Mutations in a minibinder designed against a bacterial shikimate kinase

Target sequence: MERSIALTGFMTAGKSSIGPQLAMRLGLAFTDLDEMLVQDEAASIGELFERYGEAGFRERESGLLRAVLDGPVCVLSTGGGIIHSEDNRRRLARASTVVWLDLRFETVRVRLREAGGGTRPLIRQLGPEGLRDLHYRRRPLYASCADLRIDADRAAPGRLARHIAAHLQRDASL

Starting binder sequence: MDEKKFKLLKKKLKQANKEFKKFAKEYQKKEKKGKDGKEEYEEYMKLNKKYKYYKNQYLNDKKKKKKKKKQR

All structures and effects on binding described here were predicted by computation, and none was measured.

The first mutant carried N60K, in the binder's second helix, where N60 only grazed target D40. Its predicted affinity was similar to that of the starting design, which remained the parent sequence. The lysine also only grazed D40, so the opposite charges apparently stayed too far apart to help.

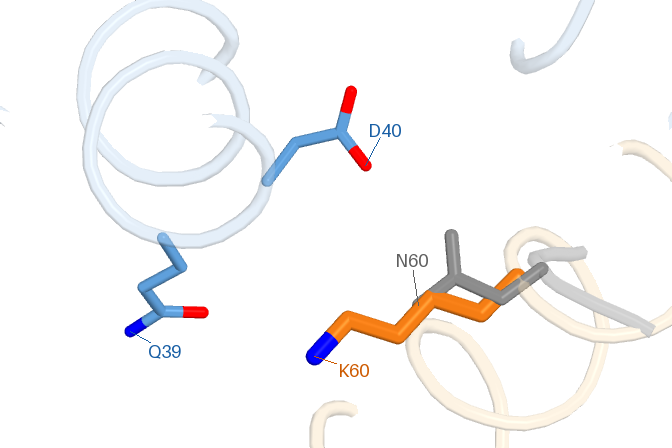
N60K near target Q39 and D40, with the old side chain in gray, the new one in orange and target residues in blue. The close-ups each come from a single predicted structure, whose polar contacts are dashed; a bond that most other predictions lack is treated as absent in the text.

The next mutant combined G37Y, N48S and L59Y. Binder G37 lay in a loop with no lasting target contact, N48 lay against target F30 and hydrogen-bonded to its backbone, and L59 rested on target M36. Carrying these mutations, the binder was predicted to attach far less firmly. No reliable complex emerged, so contacts could not explain the loss.

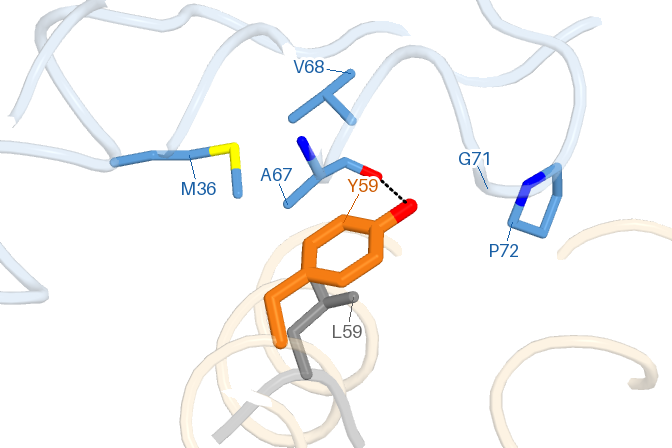
L59Y with target M36, A67, V68, G71 and P72.

Y41M, N56V and N60K were tested together in the second helix. Y41 covered target P20, Q21 and M24, N56 hydrogen-bonded to target Q39, and N60 sat near target D40. The prediction indicated an affinity gain, and this mutant became the parent sequence. M41 kept the tyrosine's partners, V56 met target M36, and K60 remained peripheral. Binder F23 and Y44 gained packing with target M24 and F30, respectively. Better nonpolar contact probably helped. N60K had been neutral alone, but the other two mutations were not separated.

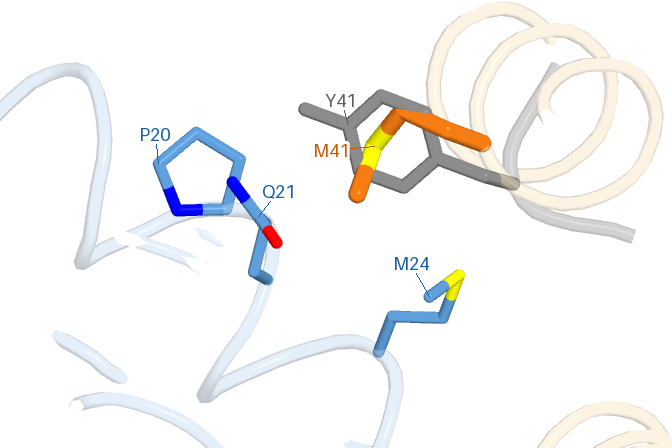
Y41M with target P20, Q21 and M24.

Another mutant carried K21R, N48S and K52S. Binder K21, in the first helix, lay against target G27, N48 held target F30, and K52 formed a salt bridge with target E35. The combination was predicted to be strongly affinity-lowering. S48 kept the backbone hydrogen bond and S52 formed one to target T31, but R21 made no stable contact. The binder shifted, and its F20, F23 and Y27 each lost an interaction, which may have outweighed the new contacts.

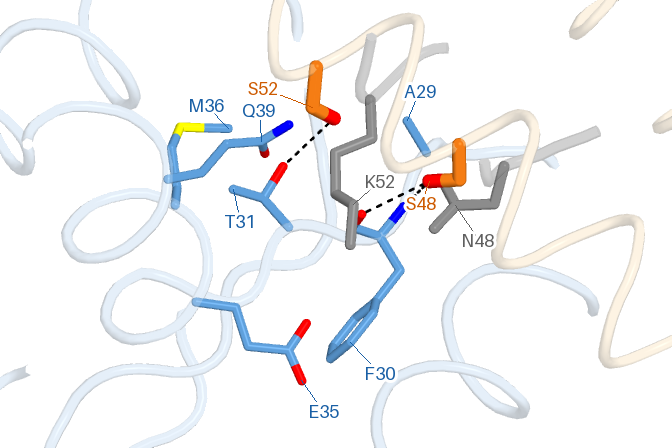
K52S and N48S with target A29, F30, T31, E35, M36 and Q39.

G37Y and L59Y were then combined with Y44F. Binder G37 was still free of the target, and L59 touched target M36 and A67. Y44 lay against target P20, A23, M24 and F30 and hydrogen-bonded to the backbone of L28 and F30. The computed outcome was strongly negative for binding. Y37 brushed target R25 and Y59 additionally reached target V68, while F44 lost both hydrogen bonds and the F30 packing. The missing hydroxyl was a plausible cause, although the other two mutations had also appeared in an earlier, much weaker prediction.

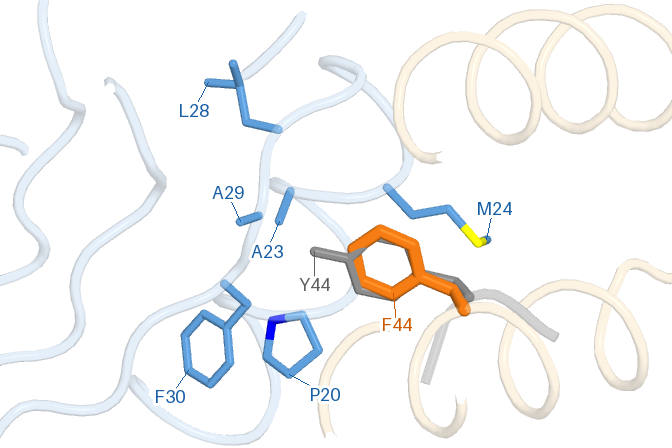
Y44F with target P20, A23, M24, L28, A29 and F30.

Y27W, E31D and K55S were introduced together. Binder Y27 lay along target M24 and R25 and hydrogen-bonded to R25, E31 formed salt bridges with target R25 and R162, and K55 hydrogen-bonded to target T31 and touched M36. Predicted affinity was lower than for the parent sequence. D31 preserved both salt bridges, but W27 kept only the packing and S55 scarcely reached M36. The two lost hydrogen bonds may have accounted for the decline.

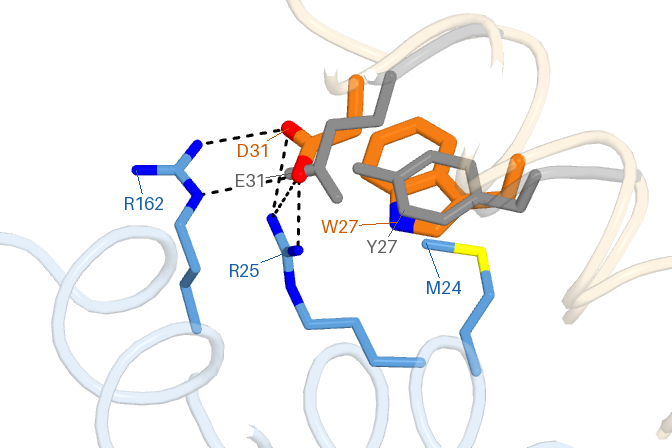
Y27W and E31D with target M24, R25 and R162.

The next mutant contained K21H, M41A and K63P. Binder K21 contacted target G27, M41 covered target P20, Q21 and M24, and K63 paired with target D40. With these changes, the binder was expected to attach less firmly. H21 and A41 made only marginal contacts, and P63 lost the salt bridge. Alanine was probably too small to cover the patch, and proline may have disturbed the second helix.

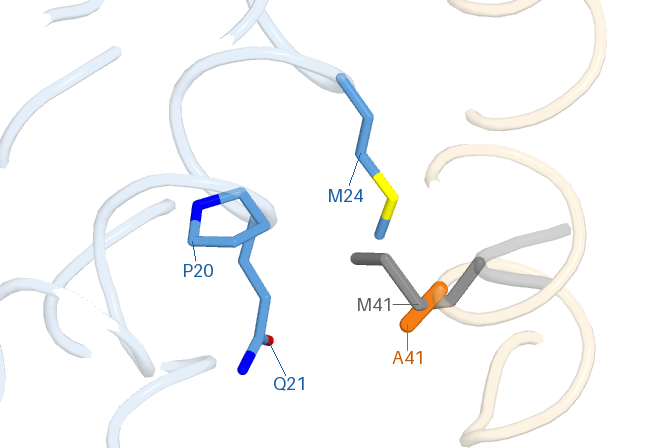
M41A with target P20, Q21 and M24.

Y44T alone replaced the binder tyrosine that spanned target P20, A23, M24 and F30 and bonded to the target backbone. The prediction pointed to a large affinity loss. The complex could no longer be placed reliably. Threonine retains a hydroxyl, but presumably could neither carry it to the backbone nor replace the ring's broad surface.

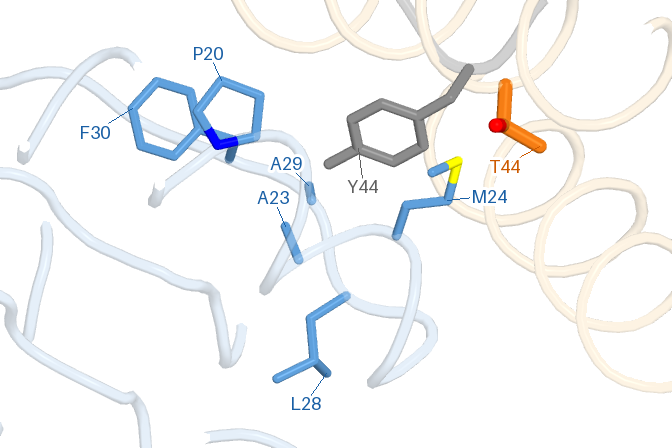
Y44T with target P20, A23, M24, L28, A29 and F30.

N48S, K52M and K63R altered the binder residues that engaged target F30, E35 and D40, respectively. This mutant was predicted to be roughly affinity-preserving and was not carried forward. The binder shifted, with S48 keeping its backbone bond, M52 settling against target A29, T31, P72 and C74, and R63 approaching the like-charged target R66. Binder K49 took over the salt bridge to E35. These gains may have offset lost packing by binder F20 and F23, and serine at 48 was evidently tolerable in this setting.

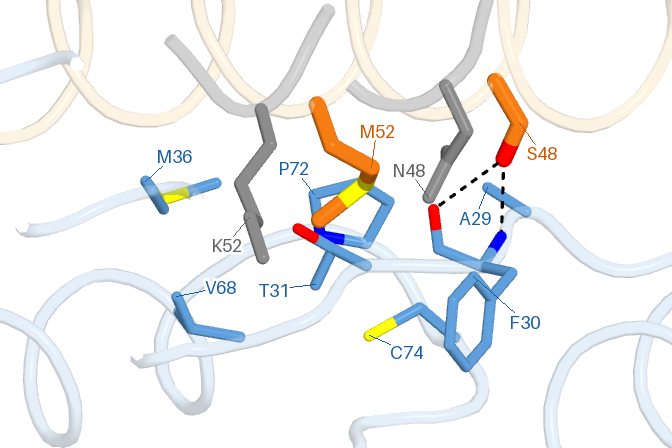
K52M and N48S with target A29, F30, T31, M36, V68, P72 and C74, with the old binder superposed on the new pose.

K21Q, N48M and K52D changed the binder residues facing target G27, F30 and E35, respectively. Relative to the parent sequence, the computed result was strongly unfavorable for binding. Q21 gained a hydrogen bond to the G27 backbone, but M48 could only lean on F30, having lost the backbone bond. D52 gave up the salt bridge and put a negative charge near E35. Both losses probably contributed, along with weakened contacts at binder F23, Y27 and Y44.

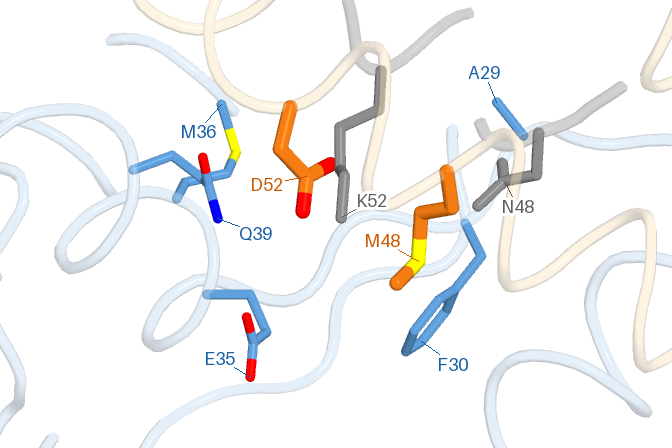
K52D and N48M with target A29, F30, E35, M36 and Q39.

K55P replaced a second-helix lysine that hydrogen-bonded to target T31 and touched M36. The mutant's predicted affinity was much lower. P55 lost both contacts and met target P72 instead. Proline cannot donate a backbone hydrogen bond, so it probably also destabilized a helix bearing much of the interface.

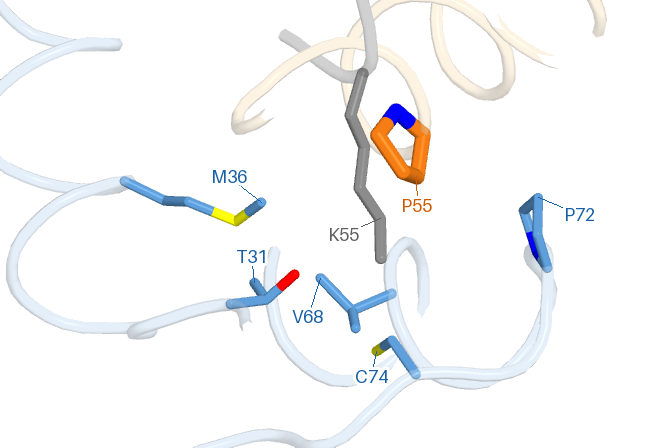
K55P with target T31, M36, V68, P72 and C74.

K55R replaced the same lysine, with its contacts to target T31 and M36. Carrying this mutation, the binder was predicted to attach more firmly, and the mutant became the parent sequence. R55 lay against target A29. Binder K52 gained a hydrogen bond to target Q39, Y58 met target P72, and K66 paired with target D70, while L59 left target M36 and A67 and K63 lost its salt bridge. The long, helix-compatible arginine may have helped by reseating this stretch of the binder.

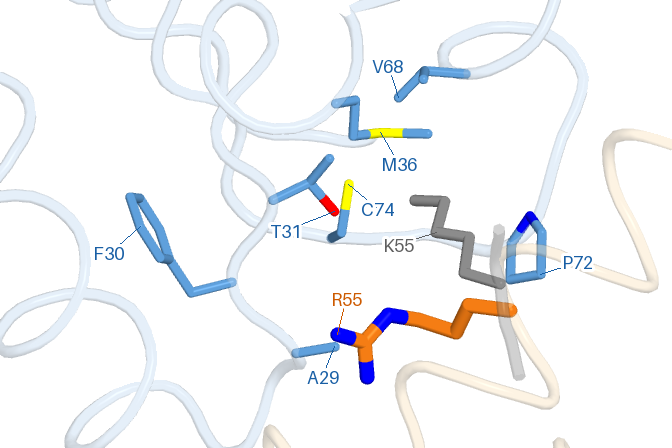
K55R with target A29, F30, T31, M36, V68, P72 and C74.

K21L, E31R and Y44R were tested together. Binder K21 now hydrogen-bonded to the backbone of target L26 as well as touching G27, E31 paired with target R25 and R162, and Y44 occupied its site between target P20 and F30. The prediction signaled a large loss of affinity. No dependable binding position was found. R31 would have faced two positive charges and R44 a largely nonpolar patch, and either could have been responsible.

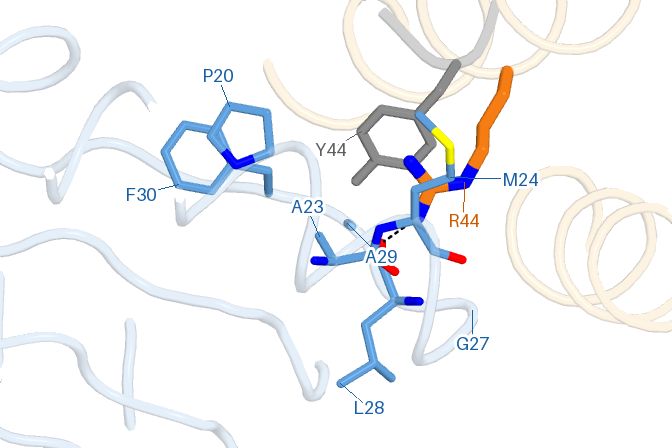
Y44R with target P20, A23, M24, G27, L28, A29 and F30.

F20V changed a first-helix residue that lay across target G27, L28 and A29. It was predicted to lower affinity sharply. V20 reached only A29, the binder shifted, and its F23 and Y27 lost contacts with target M24 and R25, respectively. The aromatic ring probably helped seat the first helix by covering the target loop.

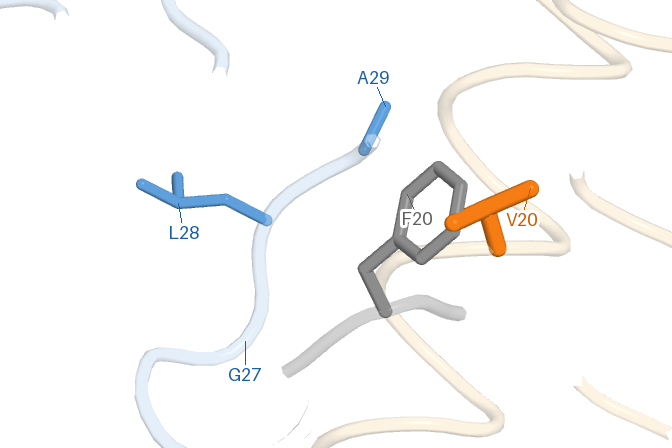
F20V with target G27, L28 and A29.

Another mutant combined A24E, K60R and K62R. Binder A24 skimmed target residues M24 to G27, K60 grazed target D40, and K62 hydrogen-bonded to the backbone of target D70. The computed outcome was negative for binding. E24 pressed against target L26 and G27, R60 formed a salt bridge and a backbone hydrogen bond with D40, and R62 kept its bond. Binder K52 lost its bond to target Q39, but the contacts did not clearly explain the decline. Partly burying the E24 charge may have been costly.

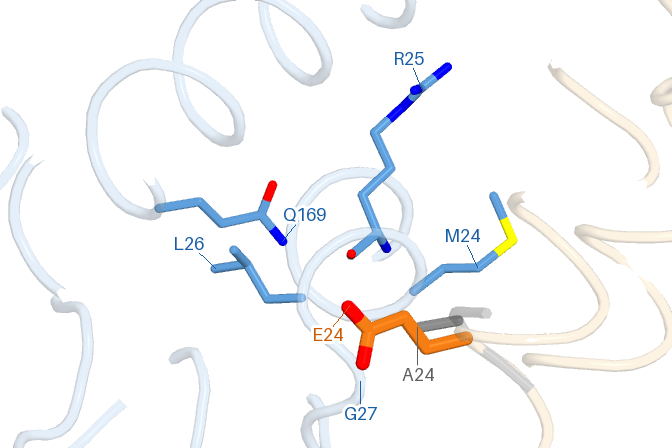
A24E with target M24, R25, L26, G27 and Q169.

The best design carried Y41M, K55R, N56V and N60K. It was predicted to bind far better than the starting design, with a confidently modelled interface.

Final binder sequence: MDEKKFKLLKKKLKQANKEFKKFAKEYQKKEKKGKDGKEEMEEYMKLNKKYKYYRVQYLKDKKKKKKKKKQR

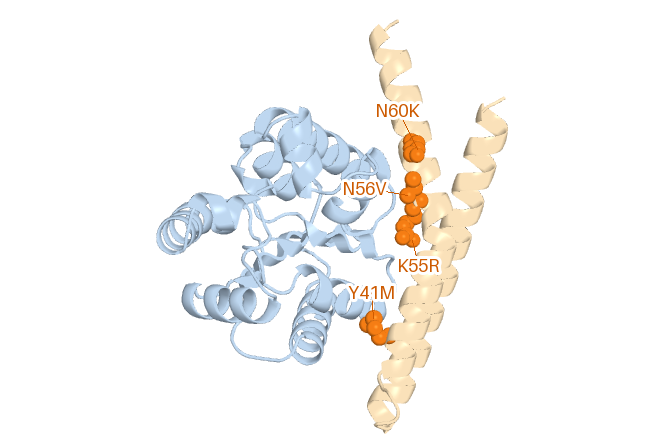
The final complex, with the target in pale blue, the binder in pale orange and side chains that differ from the start as orange spheres.

Overall, the predictions favored a binder that covered the target surface from P20 to F30 with large side chains. Single mutations supported phenylalanine at binder position 20, across the target loop, and tyrosine at 44, combining broad packing with backbone hydrogen bonds. They also favored arginine at 55, beside target A29. Evidence from combined mutations was less direct, but supported methionine at 41, valine at 56, tyrosine at 27, an acidic residue at 31 facing target R25 and R162, and a side chain at 48 able to hydrogen-bond to the target F30 backbone. Binder position 52 accepted lysine near target E35 or methionine in a shifted pose. The predictions disfavored small replacements at 20 and 44 and proline in the second helix. Less certainly, they argued against alanine at 41, positive charge at 31 or 44, and negative charge at 24 or 52.